# Nanobody mutations against an archaeal RNA-binding protein

The target was an RNA-binding protein from Archaea, or possibly one domain of it.

Target sequence: MNKLTIGSKCVIYSVASHDSIMKTTGIFRGFVALGEDTSLSIELGEEHGELKGKIRLIPMGSIAAVDVIELAEEEEEEDEGEKIYYS

Starting nanobody (VHH) sequence: QVQLQESGGGLVQAGGSLRLSCTTSGFTFPVISISWFRQAPGEEREFVGAINHLFFYTDYADSVKGRFTISRDNAKNTFYLQMNSLKTEDTAVYYCAKLNGLGYHRNPNAYDYWGQGTQVTVSS

The site on the target comprised helical residues Met60 and Gly61, strand residues Phe31, Asp37, Thr38, Leu40 and Ala64 through Val66, and loop residues Asn2 through Leu4, Glu36 and Ile63. Residues were numbered sequentially along each chain, not by an antibody scheme.

Each step made one mutation in the parent sequence, meaning the best design up to that point. All structures and binding effects here were computed, and none was measured.

## Step 1: Gly103 to Tyr

Against the parent sequence, Gly103 to Tyr in CDR3 was predicted to leave the nanobody a poorer binder. Glycine had only grazed the target's Met60 and Ile63, and the tyrosine variant could not be placed reliably. The loop may have lacked room for a side chain, or needed a backbone shape that glycine adopts most easily.

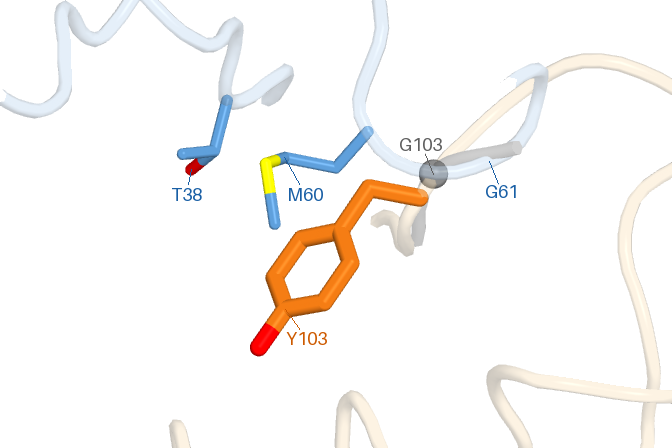
Gly103 to Tyr, with the old binder laid onto the new pose, the old residue gray, the new one orange and target Thr38, Met60 and Gly61 blue. Only one of the repeated predictions is pictured each time, with dashes for its possible hydrogen bonds; the text goes by what most predictions agree on, which may be fewer bonds.

## Step 2: Tyr104 to Phe

According to the prediction, the Tyr104 to Phe variant bound better than the parent sequence. This CDR3 residue lost its hydrogen bond to target Thr38 but kept its packing against Met60 and its backbone hydrogen bond with Gly61. The hydroxyl may have cost more to strip of water than its bond repaid. Phe104 was carried forward.

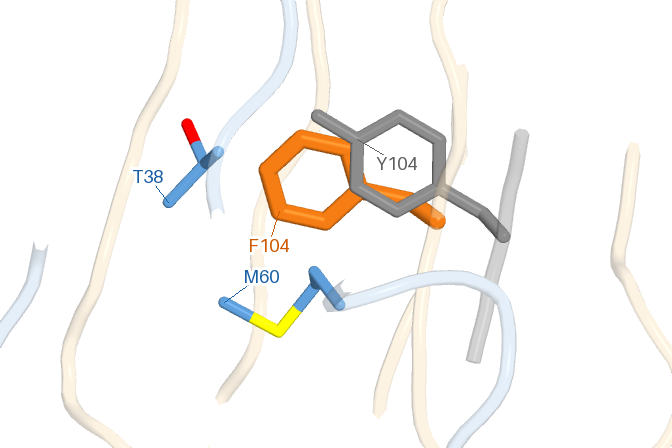
Tyr104 to Phe, with target Thr38 and Met60.

## Step 3: Phe55 to Val

With Phe55 changed to Val in CDR2, the modelled interaction was severely undermined. The ring had rested among the target's Leu4, Phe28, Phe31, Leu40, Met60 and Ile63, and the variant had no dependable pose. Valine, although nonpolar, was probably too short to cover this hydrophobic patch.

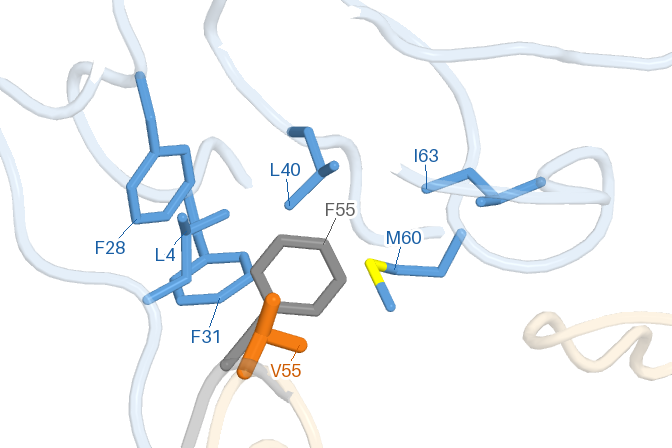
Phe55 to Val, with target Leu4, Phe28, Phe31, Leu40, Met60 and Ile63.

## Step 4: Gly103 to Leu

In the Gly103 to Leu variant, the predicted interaction was weakened. Glycine had lightly brushed target Met60, Gly61 and Ile63, whereas leucine left the binding mode uncertain. An aliphatic side chain was therefore unfavorable too, suggesting a problem of space or backbone shape.

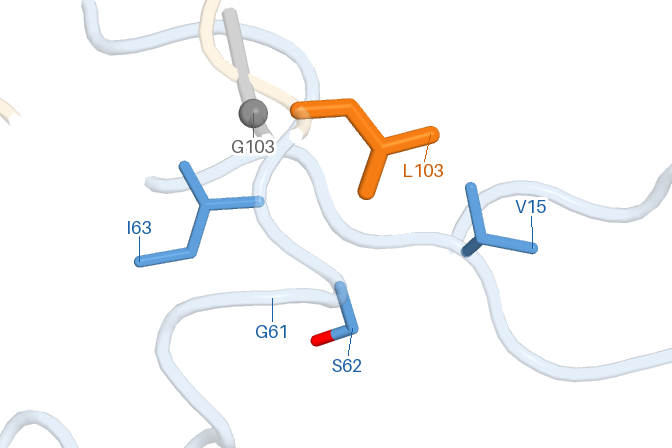
Gly103 to Leu, with the old binder laid onto the new pose beside target Val15, Gly61, Ser62 and Ile63.

## Step 5: Phe56 to Asp

The Phe56 to Asp variant, built from the parent sequence, was predicted to be a far stronger binder. This CDR2 phenylalanine had lain against target Lys3 and Ile84. Aspartate gave up Ile84, stayed against Lys3 and formed a salt bridge with it. Pairing opposite charges plausibly drove the gain, although the pose also shifted and may have contributed. Asp56 was carried forward.

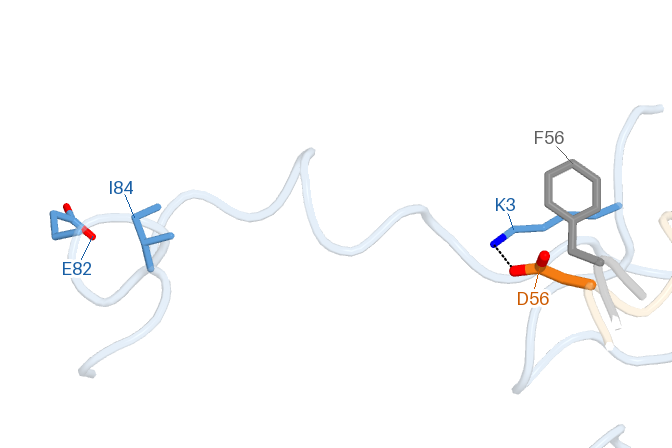
Phe56 to Asp, with target Lys3, Glu82 and Ile84.

## Step 6: Phe55 to Trp

Phe55 to Trp was predicted to leave binding about unchanged from the parent sequence. Tryptophan covered much the same target patch, trading Val66 for Phe28. Binder Leu54 also gained packing against target Leu4, and binder Arg106 a backbone hydrogen bond to target Asp37. The patch seemed to accept a larger aromatic group without rewarding it, and Phe55 stayed.

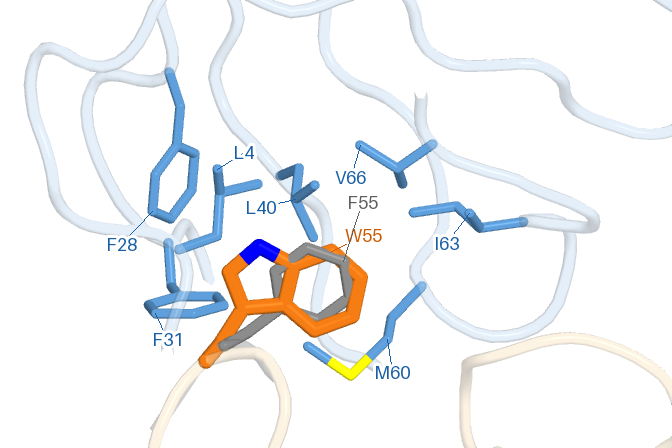
Phe55 to Trp, with target Leu4, Phe28, Phe31, Leu40, Met60, Ile63 and Val66.

## Step 7: Tyr57 to Arg

In the prediction, the Tyr57 to Arg variant bound far worse than the parent sequence. At this CDR2 position, arginine still touched target Phe31 and hydrogen bonded to Thr38, but lost tyrosine's packing against Thr38 and Met60. The ring's fit probably mattered, and a charge may have been costly beside nonpolar residues.

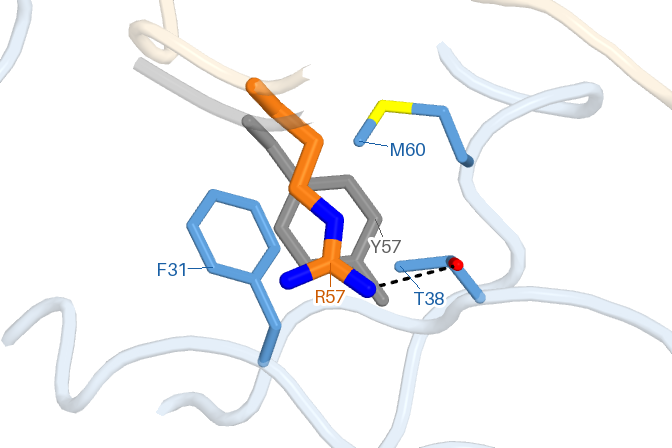
Tyr57 to Arg, with target Phe31, Thr38 and Met60.

## Step 8: Phe55 to Met

Phe55 to Met greatly undermined the computed interaction. Methionine kept target Phe31, Leu40, Met60 and Ile63 but lost Leu4 and Val66. New packing of binder Leu54 against target Lys3 and Leu4 did not compensate. A flexible chain appeared to be a poor substitute for a broad, rigid ring.

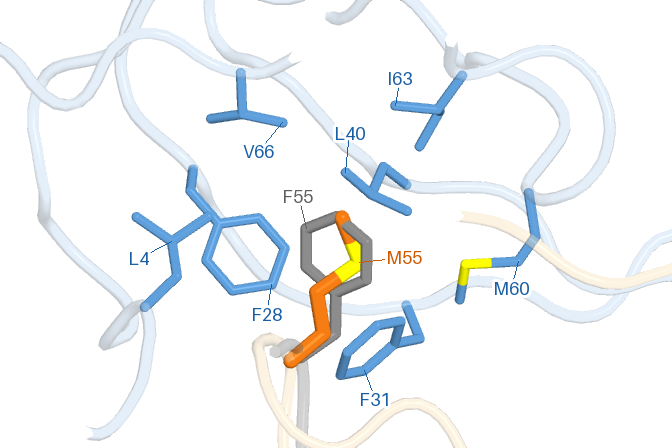
Phe55 to Met, with target Leu4, Phe28, Phe31, Leu40, Met60, Ile63 and Val66.

## Step 9: Leu99 to Phe

In the Leu99 to Phe variant, the modelled interaction was weakened. Both side chains at this CDR3 position sat against target Gly61, but binder Tyr57 lost its contact with target Met60. The bulkier ring found no new partner and may have disturbed the neighboring fit.

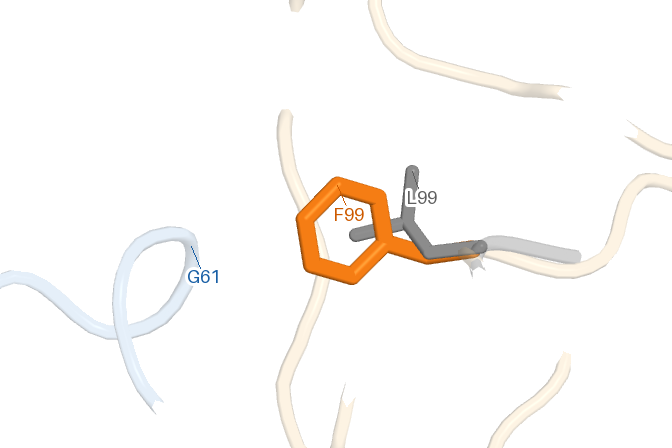
Leu99 to Phe, with the old binder laid onto the new pose beside target Gly61.

## Step 10: Gly103 to Ile

The Gly103 to Ile variant was computed to be a much weaker binder than its parent sequence. Glycine had made only glancing contact with target Met60 and Ile63, and isoleucine gave no trustworthy complex. Its branching next to the backbone would be expected to aggravate any crowding or strain in the loop.

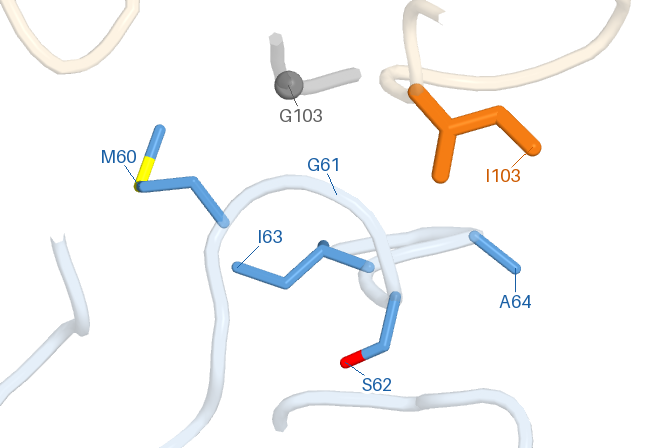
Gly103 to Ile, with target Met60 through Ala64.

## Step 11: Leu102 to Gly

Against the parent sequence, Leu102 to Gly in CDR3 was predicted to make a far poorer binder. Leucine had lain along target Ile63, Ala64, Ala65 and Val66, with a backbone hydrogen bond to Ile63. The variant could not be positioned with confidence. Removing the side chain probably both sacrificed that packing and loosened the bonded backbone.

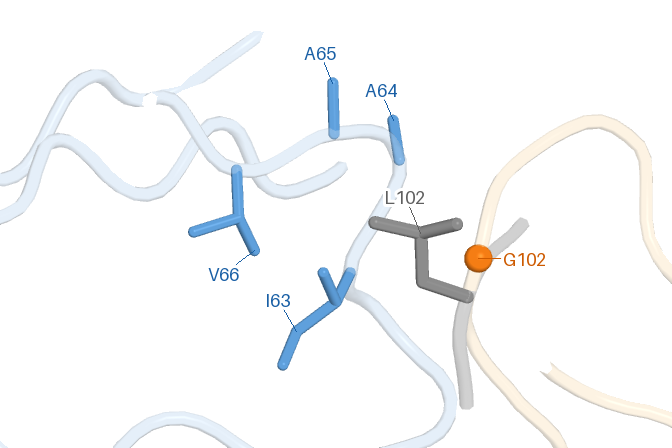
Leu102 to Gly, with target Ile63 through Val66.

## Step 12: Asp59 to His

According to the prediction, the Asp59 to His variant bound worse than the parent sequence. This CDR2 aspartate had scarcely reached target Glu36 and Thr38, while histidine pressed against Glu36 and hydrogen bonded to its backbone. Binder His53 and Leu54 gained packing against target Lys3 and Leu4, respectively, but binder Tyr57 lost target Met60. That loss echoed step 9, though the contacts did not clearly explain the result.

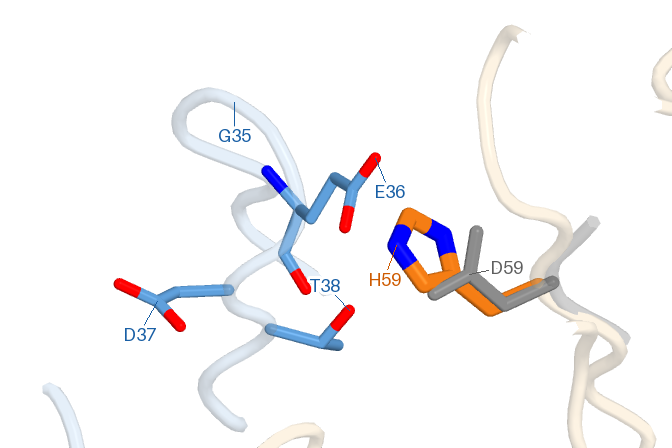
Asp59 to His, with target Gly35 through Thr38.

## Step 13: Phe104 to Met

Phe104 to Met reinforced the predicted interaction. Methionine preserved the packing against target Met60 and the backbone bond with Gly61, and binder His105 gained packing against target Asp37. An unbranched, flexible side chain may have let the loop settle more closely. Met104 was carried forward.

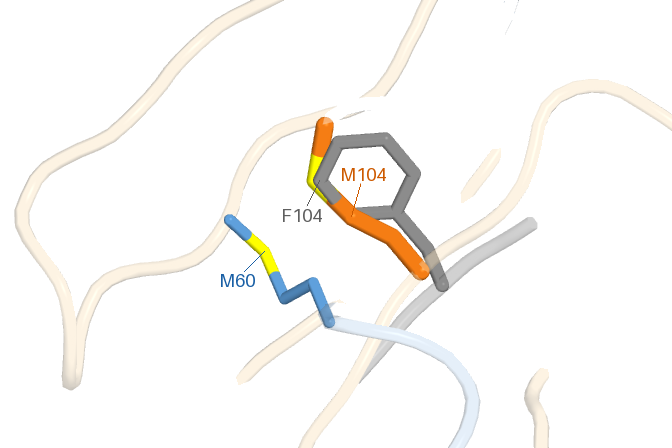
Phe104 to Met, with target Met60.

## Step 14: Met104 to Leu

In the Met104 to Leu variant, the computed interaction was sharply weakened. Methionine had engaged target Met60 and the backbone of Gly61, but leucine yielded no reliable pose to compare. Hydrophobicity alone seemed insufficient, and leucine's forked shape perhaps fitted less well than a flat ring or a slender chain.

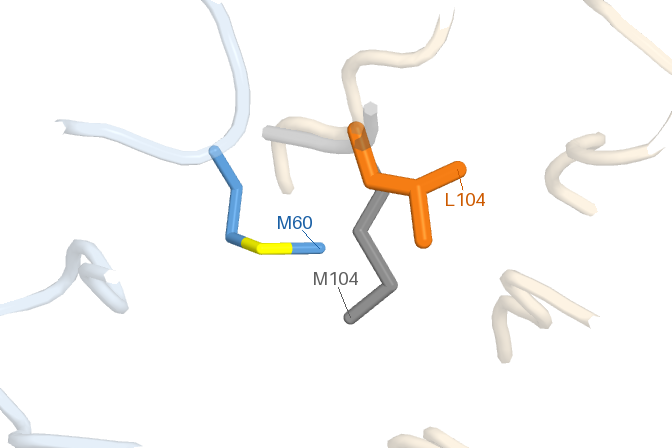
Met104 to Leu, with target Met60.

## Step 15: Phe55 to Tyr

Built from the parent sequence, the Phe55 to Tyr variant was by far the weaker predicted binder. Phenylalanine had nestled among target Leu4, Phe31, Leu40, Met60, Ile63 and Val66, and tyrosine's placement was uncertain. The only addition was a hydroxyl, which would likely have been buried without a hydrogen bonding partner.

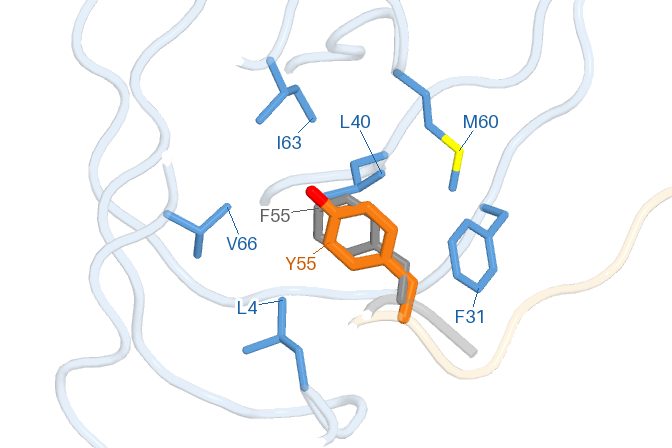
Phe55 to Tyr, with target Leu4, Phe31, Leu40, Met60, Ile63 and Val66.

## Step 16: Phe55 to Ala

Phe55 to Ala was predicted to leave a much poorer binder than the parent sequence. Without the ring that had covered the target's hydrophobic patch, no convincing pose emerged. A methyl group presumably left most of that surface unfilled.

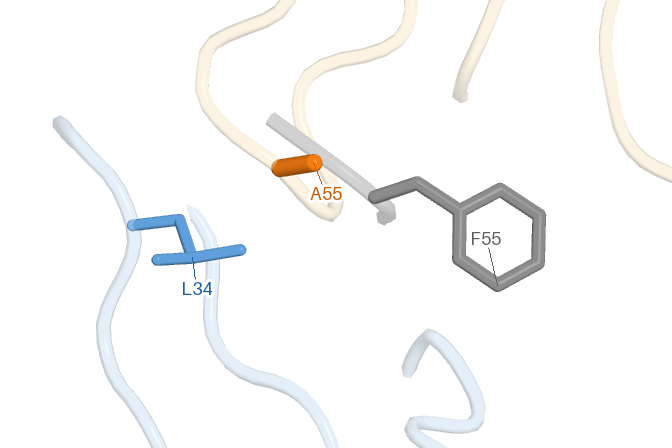
Phe55 to Ala, with the old binder laid onto the new pose beside target Leu34.

## Step 17: His105 to Thr

As modelled, the His105 to Thr variant bound better than the parent sequence. This CDR3 residue kept a hydrogen bond to target Asp37 but no longer packed against it. Next door, binder Arg106 gained a salt bridge with target Glu36, a hydrogen bond to that residue's backbone, and a bond from its own backbone to target Asp37. The smaller threonine may have let the arginine approach these acidic residues. Thr105 was carried forward.

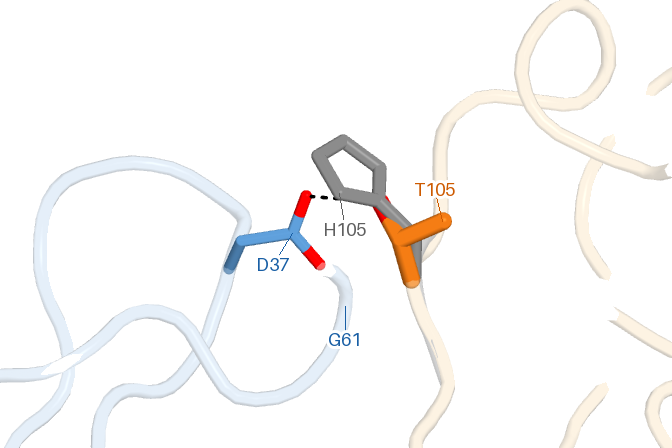
His105 to Thr, with target Asp37 and Gly61.

## Step 18: Phe55 to Thr

With Phe55 changed to Thr, the predicted interaction was heavily undermined. The ring had occupied the patch around target Phe31, Leu40 and Met60, and the variant had no well-defined binding mode. Being both short and polar, threonine likely combined the drawbacks of valine and tyrosine.

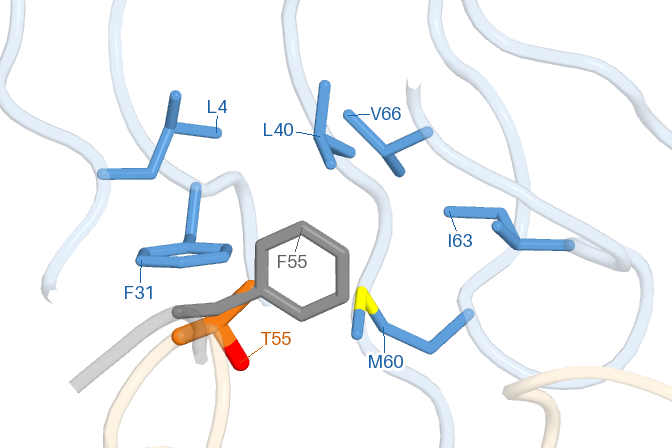
Phe55 to Thr, with target Leu4, Phe31, Leu40, Met60, Ile63 and Val66.

## Step 19: Leu102 to Trp

In the Leu102 to Trp variant, the modelled interaction was greatly weakened. Tryptophan kept the backbone bond with target Ile63, but its packing shrank from the whole Ile63 through Val66 stretch to Val66 alone. Binder Asn52 gained contact with target Met60, and binder Leu54 packed against target Leu4 and Val66. However, binder Phe55 lost target Val66, and binder Arg106 lost its salt bridge with target Glu36. The indole was probably too bulky for leucine's place.

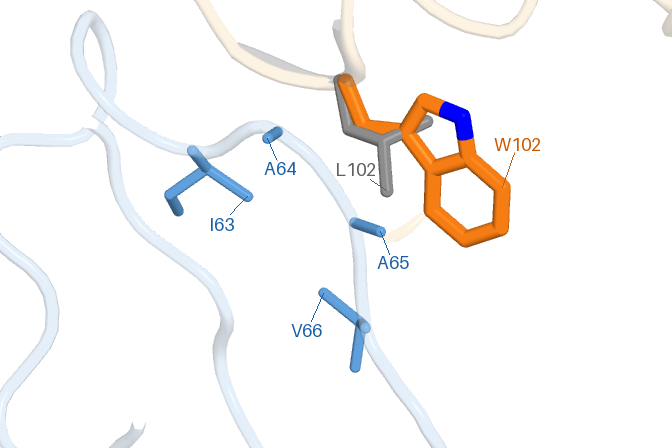
Leu102 to Trp, with target Ile63 through Val66.

## The resulting design

The best design came from step 17 and was predicted to bind far better than the start, with a confidently modelled interface. It carried Phe56 to Asp, Tyr104 to Met (by way of Phe) and His105 to Thr.

Final sequence: QVQLQESGGGLVQAGGSLRLSCTTSGFTFPVISISWFRQAPGEEREFVGAINHLFDYTDYADSVKGRFTISRDNAKNTFYLQMNSLKTEDTAVYYCAKLNGLGMTRNPNAYDYWGQGTQVTVSS

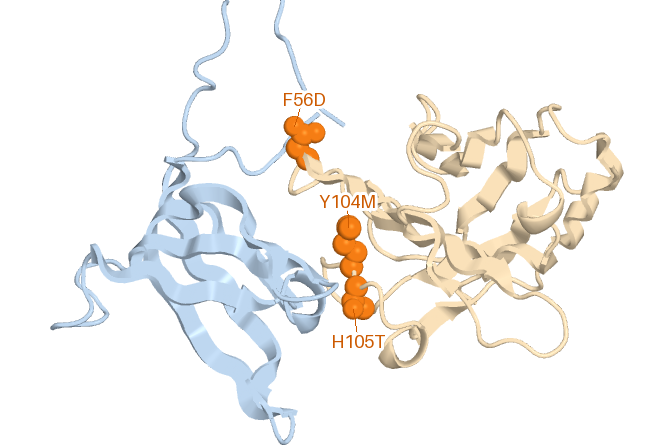
The whole final complex, with the target pale blue, the binder pale orange and the side chains that differ from the start as orange spheres.

## What the target wanted from a binder

In CDR2, the predictions favored a hydrophobic aromatic residue at binder position 55, Phe or about equally Trp, on the patch around target Leu4, Phe31, Leu40, Met60 and Ile63. Beside it, they favored Asp56 opposite target Lys3, and Tyr57 against target Phe31, Thr38 and Met60.

In CDR3, they favored the mid-sized Leu102 along target Ile63 through Val66, glycine at 103, and the flexible Met104 against target Met60. The small, polar Thr105 suited target Asp37 and accompanied a salt bridge from binder Arg106 to target Glu36. Backbone hydrogen bonds joined binder positions 54, 102 and 104 to target Leu4, Ile63 and Gly61, respectively.

The predictions disfavored small, nonaromatic or hydroxyl-bearing residues at binder position 55, Arg at 57, Gly or Trp at 102, bulk at 103 and Leu at 104. His at 59 and Phe at 99 were also unfavorable, though less severely. Overall, matching shape and charge was a better guide to predicted binding than simply adding contacts.